# Fitting a nanobody to a thioesterase surface

A protein surface that mixes greasy and polar groups poses an awkward problem: a binder has to cover the hydrocarbon without stranding the neighbouring charges and hydroxyls away from water. Our target, a thioesterase domain-containing protein, has such a site, where a helix displays leucines beside a glutamate and a threonine, with loops and a strand nearby.

The binder is a nanobody, and each mutant is compared with the template, meaning the best design so far. Every structure and every effect on binding here comes from a computer prediction, not a measurement.

Target sequence: MPAQTNLKPVLTAAQINLLMETVFPQLNESAAAYEAIDVFPGGCIVRLNAGERHLRPGGTVSGPALFTLADIGGYVCVLSHAGPDALSVTTNLNINFVRKAEAGPIDGHCRILKLGKSLMVFDIDIVAGPEGHTIAHATGTYSIPPQSAANVVK

Starting nanobody: QVQLVESGGGLVQAGGSLRLSCAASGFTFSKTHFAWFRRAPGKEREFVAAIVSSRDRTFYTDSVKGRFTISRDHAKNTVSLQMNSLRPEDTAVYYCAAIEAIPGTIGHKEYWGQGTRVTVSA

This is the structural model for those sequences.
Amino acid sequence: MPAQTNLKPVLTAAQINLLMETVFPQLNESAAAYEAIDVFPGGCIVRLNAGERHLRPGGTVSGPALFTLADIGGYVCVLSHAGPDALSVTTNLNINFVRKAEAGPIDGHCRILKLGKSLMVFDIDIVAGPEGHTIAHATGTYSIPPQSAANVVK
Amino acid sequence: QVQLVESGGGLVQAGGSLRLSCAASGFTFSKTHFAWFRRAPGKEREFVAAIVSSRDRTFYTDSVKGRFTISRDHAKNTVSLQMNSLRPEDTAVYYCAAIEAIPGTIGHKEYWGQGTRVTVSA
């Protein structure tokens, strides 16, 4: 299913990273590992800068680290296209691990498959290495509560 | 009571520099993130730059990277935006903003100053 590219982003990657530092500081507590790299109509790119703490025994990137990247991908999709007051909650996230990856940059290419009033459905292709091979793929669903009024300005 | 007061705006020729300042009072400075936004005539407000309180990590919109620098002075409770190599398209009202997490939630609250006008002439 192709991405819903008729959507218009309402936040940049920089604004999203600021929001994540504000409301989710524990995400990158020991290192700035997870970040939004790009936002565009119908999608986004998120990155895990995988270091030692993200490895499993044996030295490859752990499933939990990749699952977190996928979850961040959904969160970023909602914030970037539904706005900073969209306090989304993950309803479902399913991941398939298809290739091992070494430490280093790992990118998740997110596609918004459906953005409705109360629900967002997306997938994410997680890629690594010089060829950009898929190492994992996830699909997810996020619930979106009603938008609140804009914050007050003095 | 929280308050954000911008200053330093004015008229400058293209290629010139300005330094904006934002006096921030009533905030727990160590837990507050600060940002600059701008609104050009006839356009929507857009993000310019931000500085995170806990790490001095900074974020910039692409059009100002390498030209603008956000900084903060914890002793004076001020946030600054150094604007170099100014262009006519940088003409806007610049707003200081403070951003805080709402305790016990995943939400946030934004506070805004009144703005300071910057005009860049060709």

Residues are numbered sequentially along each chain, not by an antibody scheme. In the starting model, all three binding loops (CDR1, CDR2 and CDR3) meet the target helix, as do the nanobody's framework residues F47 and F59.

## 1. A101Y

Would A101Y make the binder better? Probably not; it is predicted to be far worse.

In the template, A101 of CDR3 rests its methyl group against target T22. With tyrosine there, the nanobody can no longer be placed reliably on the target, which suggests that the space is too tight for an aromatic ring. Alanine stays.

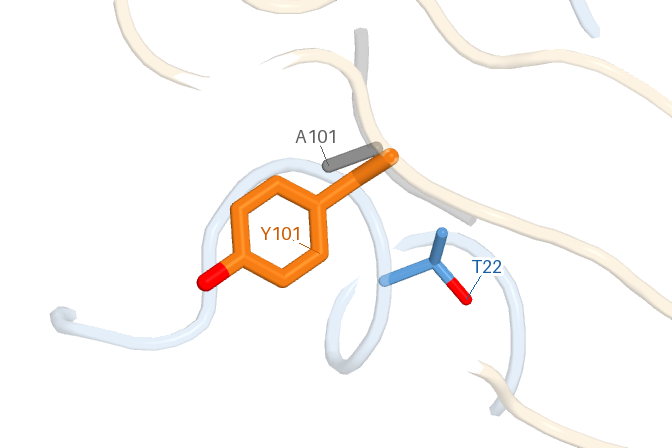
A101Y beside target T22, with the old side chain in gray, the new one in orange and the target in blue. In every panel, a dashed line is a polar contact in that particular model; a bond that most other predictions lack is treated as absent in the text.

## 2. R55N

Is it true that R55N would leave binding unaffected? No, binding is expected to drop.

R55 in CDR2 makes hydrogen bonds to the backbone of target N28 and E29. Asparagine can donate hydrogen bonds too, but it is shorter and uncharged, and may not reach that loop. The mutant's binding position is uncertain, and the template keeps arginine.

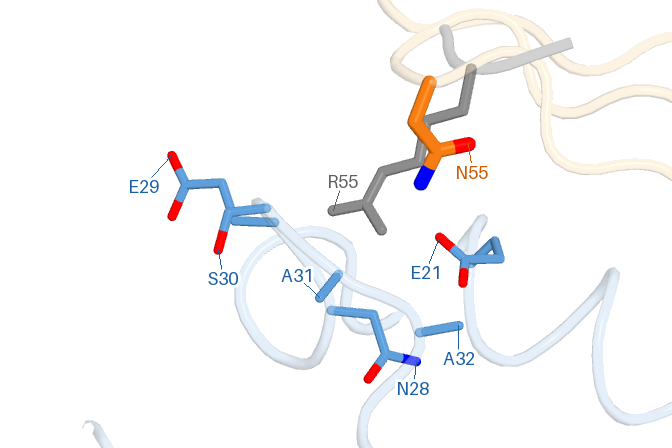
R55N with target E21 and the stretch from N28 to A32.

## 3. I106S and H108Y

Would I106S with H108Y be a step backward? No, the prediction is a step forward.

Both changes lie in CDR3. I106 sits against target L87, whereas the smaller serine only grazes L87 and V23. Y108 keeps the histidine's contacts with target L19 and P84 and adds V23. Elsewhere, binder R55 gains a salt bridge to target E21, and binder I102 meets target V153.

Fuller coverage of a hydrophobic patch by the tyrosine is a plausible explanation, though the two changes cannot be judged separately. This mutant becomes the template.

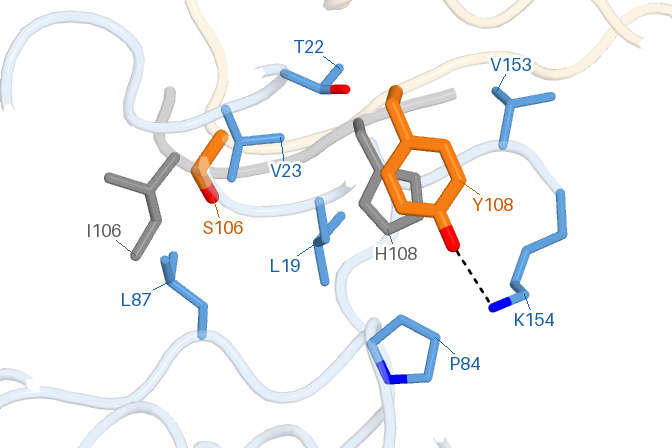
I106S and H108Y among target residues including L19, V23, P84 and L87.

## 4. V52K

Is V52K predicted to improve on the new template? No, it is a long step backward.

V52 in CDR2 lies against target E21. A lysine might seem a natural partner for that glutamate, yet no convincing complex emerges. Binder R55 and R57 already pair with target E21, so another long, positive side chain may simply crowd them. Valine is retained.

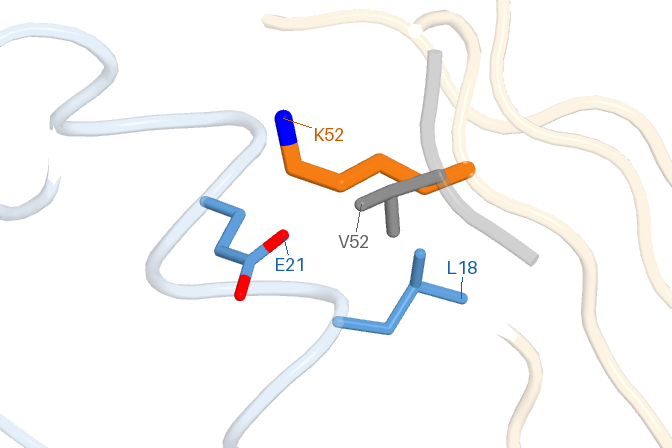
V52K beside target L18 and E21.

## 5. V52G and A101V

Does combining V52G with A101V enhance binding? No, it sharply reduces predicted binding.

Glycine removes the CDR2 side chain that touches target E21, while valine adds a branched group where CDR3 meets target T22. One change may leave a hole and the other a clash, but without a dependable model of the complex, or either change alone, the blame cannot be divided. Neither is kept.

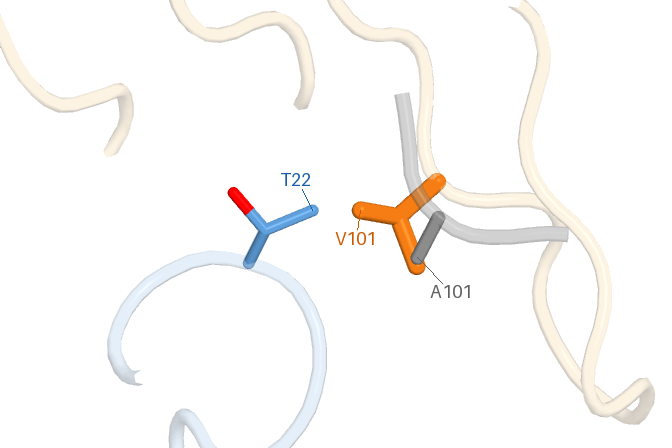
A101V near target T22, with the mutant laid onto the template's pose.

## 6. T105I and S106F

Would T105I and S106F together make a better binder? Probably not; the pair looks worse in the model.

At position 105 of CDR3, isoleucine touches target N151 just as threonine does. F106 lies against target V23, Y75 and L87, making fuller contact than serine. These contacts don't explain the decline, but they show that touching more of the target is no guarantee of progress. The template is unchanged.

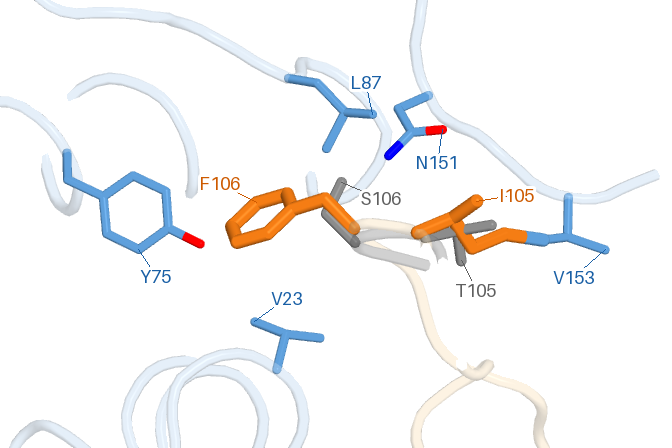
T105I and S106F with target V23, Y75, L87, N151 and V153.

## 7. H33N and K109Y

Would binding be unaffected by H33N plus K109Y? No, it is predicted to fall steeply.

H33 in CDR1 sits against target L18 and T22, and K109 in CDR3 just brushes target V153. The mutant trades the first for a small amide and the second for a bulky ring, and its placement on the target becomes unreliable. This result alone cannot say which change is responsible, and the pair is set aside.

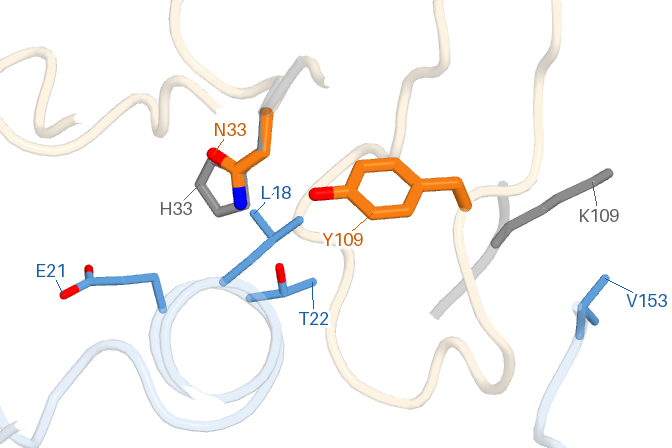
H33N and K109Y laid onto the template's pose, with target L18, E21, T22 and V153.

## 8. E100I

Would E100I set this binder back? No, the computed result is more like standing still.

Glutamate and isoleucine at this CDR3 position both make only glancing contact with target T22. Since exchanging a charge for a hydrocarbon matters so little, the side chain probably contributes little to the interface. The template keeps E100.

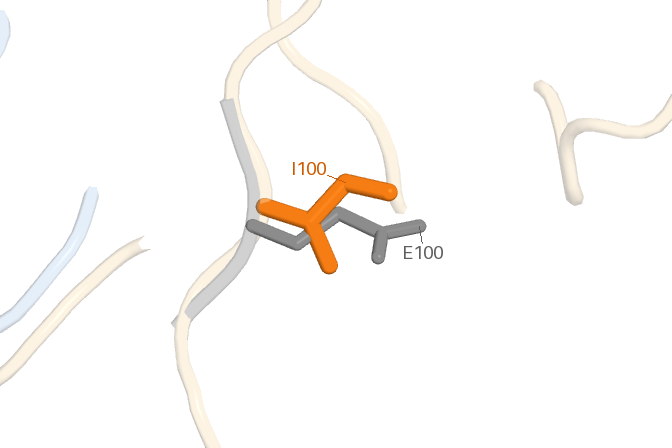
E100I, with no target residue close enough to be drawn.

## 9. A101N and E110D

Is the mutant carrying A101N and E110D predicted to be an improvement? No, it falls far behind.

In the template's CDR3, A101 contacts target T22 and E110 lies along target K154. Aspartate preserves the negative charge but shortens its reach, while asparagine is larger and more polar than alanine. The model finds no trustworthy binding arrangement. Crowding at 101 would fit the earlier mutants, although E110D may also contribute. Both changes are dropped.

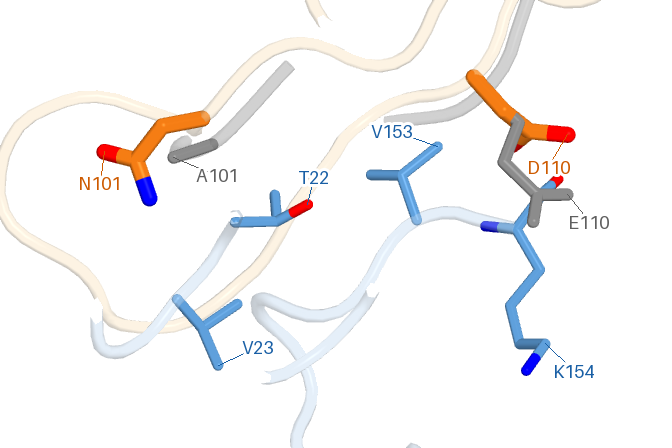
A101N and E110D laid onto the template's pose, with target T22, V23, V153 and K154.

## 10. R57V

Does R57V strengthen binding to the target? No, modelled binding is much weaker.

In the template, R57 of CDR2 forms salt bridges with target E21 and E35 and leans on A32. Valine has neither the charge nor the length to do this, and the mutant has no well-defined position on the target. The arginine appears to be an electrostatic anchor, and it stays.

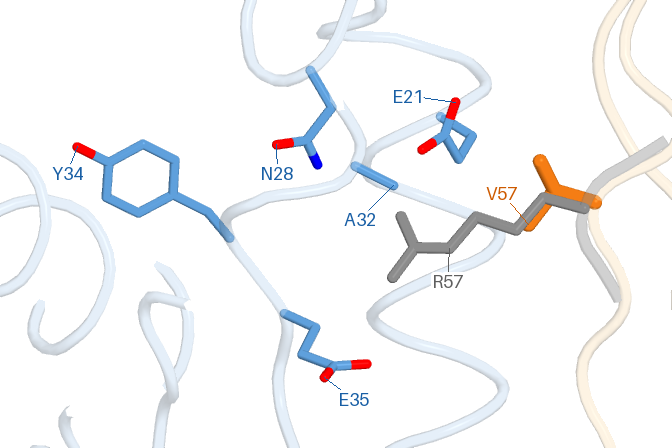
R57V laid onto the template's pose, with target E21, N28, A32, Y34 and E35.

## 11. H33N

Would H33N on its own make the binder better? Probably, yes; predicted binding improves.

Where histidine presses against target L18 and T22, asparagine makes a hydrogen bond to T22. A compact amide seems to suit this polar spot on the helix, even though binder R55 loses its salt bridge to target E21 and binder I102 leaves target V153.

This also sheds light on mutant 7, which differs only by K109Y: the tyrosine is the damaging change there, at least alongside N33. H33N joins the template.

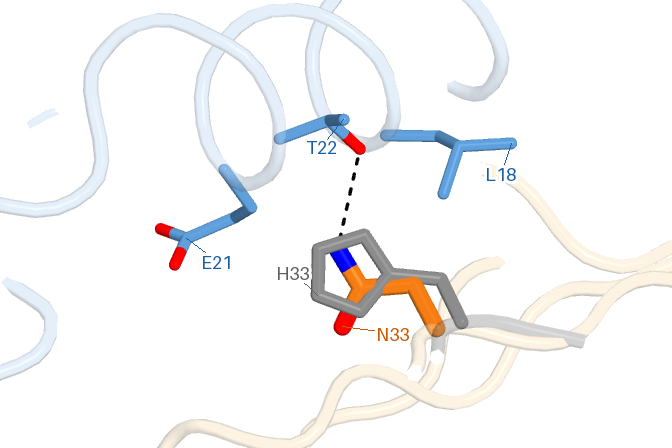
H33N beside target L18, E21 and T22.

## 12. I99L and K109V

Is it true that I99L with K109V would leave binding as it is? No, it is predicted to rise substantially.

In CDR3, L99 keeps the isoleucine's contact with target L18 but gives up T22. K109 has no steady partner in the template, whereas V109 nestles against target V152 and K154. Its neighbours engage too: binder Y108 gains a backbone-to-backbone hydrogen bond with target V152, and binder E110 meets target V153. Some packing is lost, between binder F59 and target L18, binder A101 and target T22, and binder Y108 and target P84.

Valine favors an extended backbone, so it may help CDR3 line up with the target's terminal strand, although this mutant does not separate it from I99L. Both changes enter the template.

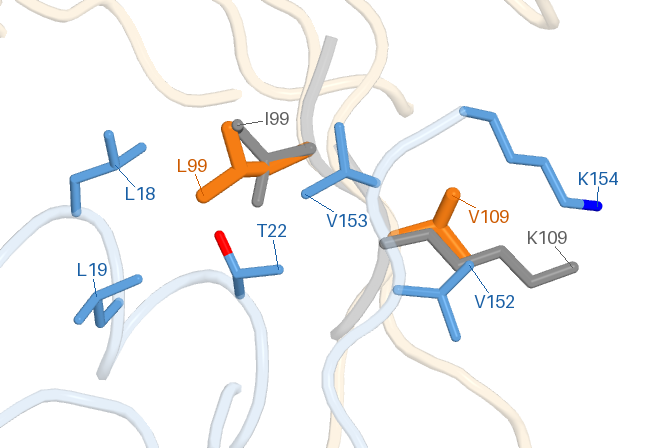
I99L and K109V with target L18, L19, T22, V152, V153 and K154.

## 13. A101F

Would A101F be a step backward? Yes, predicted binding worsens greatly.

A101 now only skims target T22, and phenylalanine makes fuller contact with both T22 and V23. Further along CDR3, however, Y108 loses its backbone hydrogen bonds with target N151 and V152, and V109 lets go of target K154. The ring seems to fit only by pushing the loop out of line with the strand. Alanine remains.

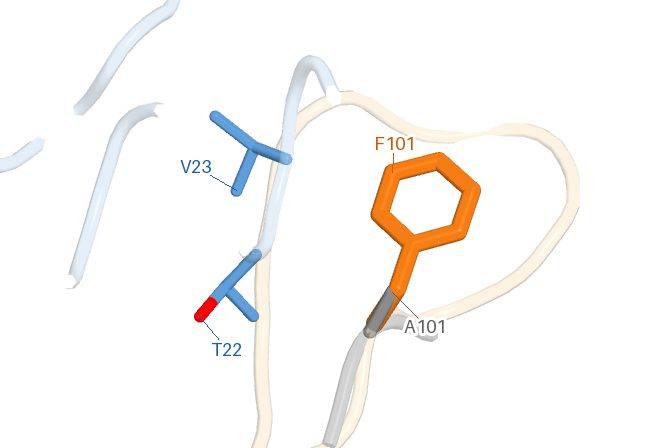
A101F beside target T22 and V23.

## 14. S106F

Is S106F alone predicted to improve on the template? No, it is a step backward.

S106 lightly touches target V23, L87 and A149. Despite its size, phenylalanine here only brushes V23. Over in CDR2, R55 loses its hydrogen bond to the backbone of target N28 and its contact with A31, so the ring may shift how the whole nanobody sits. Serine is kept.

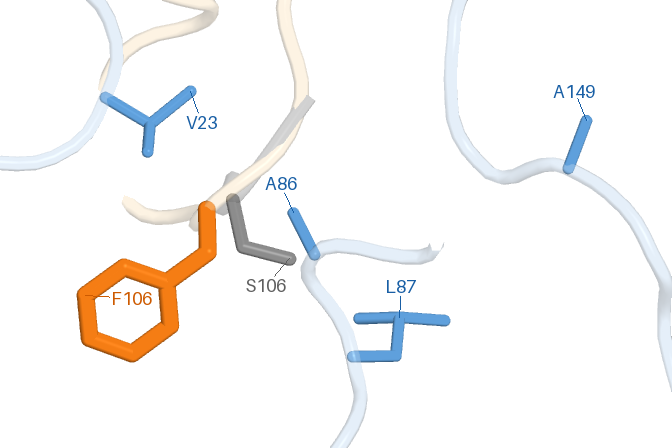
S106F with target V23, A86, L87 and A149.

## 15. S106Y and V109K

Do S106Y and V109K together enhance binding? No, they are expected to reduce it greatly.

Y106 makes only slight contact with target V23 and L87. The restored K109 lies against target V153 instead of V152 and K154. Binder Y108 regains target P84 but loses its backbone pairing with target V152.

This partly reverses the rearrangement in mutant 12, supporting the idea that valine helps align the strands, though the ring at 106 may share the blame. Neither change is carried forward.

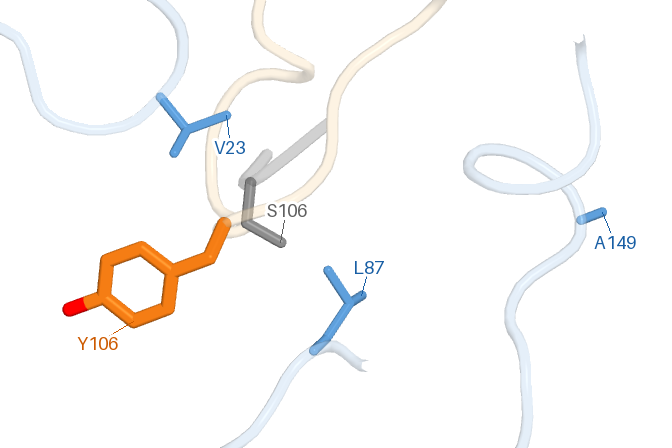
S106Y with target V23, L87 and A149.

## 16. R57H and Y108F

Would R57H with Y108F make the binder better? Probably not; the modelled result is far worse.

H57 still touches target A32 but loses the salt bridge to E21, which binder R55 takes up while losing target A31. F108 preserves the tyrosine's backbone hydrogen bonds and its packing with target L19 and N151, exchanging V23 for P84. Binder E110 also slips off target V153.

Losing the arginine is a likely cause, given R57V, but a role for the missing tyrosine hydroxyl cannot be excluded. The template stands.

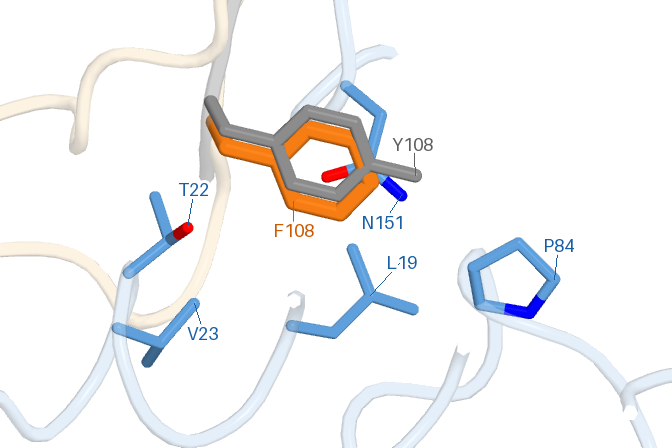
Y108F with target L19, T22, V23, P84 and N151.

## What this target wants

The best design is mutant 12, which carries H33N, I99L, I106S, H108Y and K109V. It is predicted to bind far better than the start, with a confidently modelled interface.

Final nanobody: QVQLVESGGGLVQAGGSLRLSCAASGFTFSKTNFAWFRRAPGKEREFVAAIVSSRDRTFYTDSVKGRFTISRDHAKNTVSLQMNSLRPEDTAVYYCAALEAIPGTSGYVEYWGQGTRVTVSA

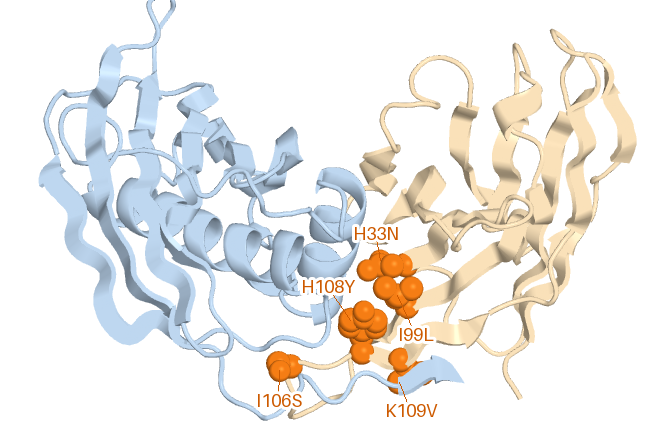
The whole final complex, with the target in pale blue, the binder in pale orange and side chains that differ from the start as orange spheres.

Along the target helix, the predictions favor hydrophobic cover from binder F47, A50, V52, F59 and L99, with a small polar side chain, N33, hydrogen bonding to target T22. In CDR2 they favor long, positive arginines: R57 to pair with target E21, and R55 to reach the target backbone from N28 to S30.

They also favor a CDR3 that runs alongside the target's tail. Binder G107, Y108 and E110 pair their backbones with target A149, V152 and K154, while binder V109 and Y111 add packing. Tyrosine at 108 also covers target L19 and V23, linking helix and strand, and valine appears to suit 109 better than lysine or tyrosine.

The predictions argue against enlarging binder A101, placing an aromatic ring at 106, putting lysine at 52 or shortening either arginine. Extra bulk seems a poor trade wherever it disturbs the hydrogen bonds that position the loops.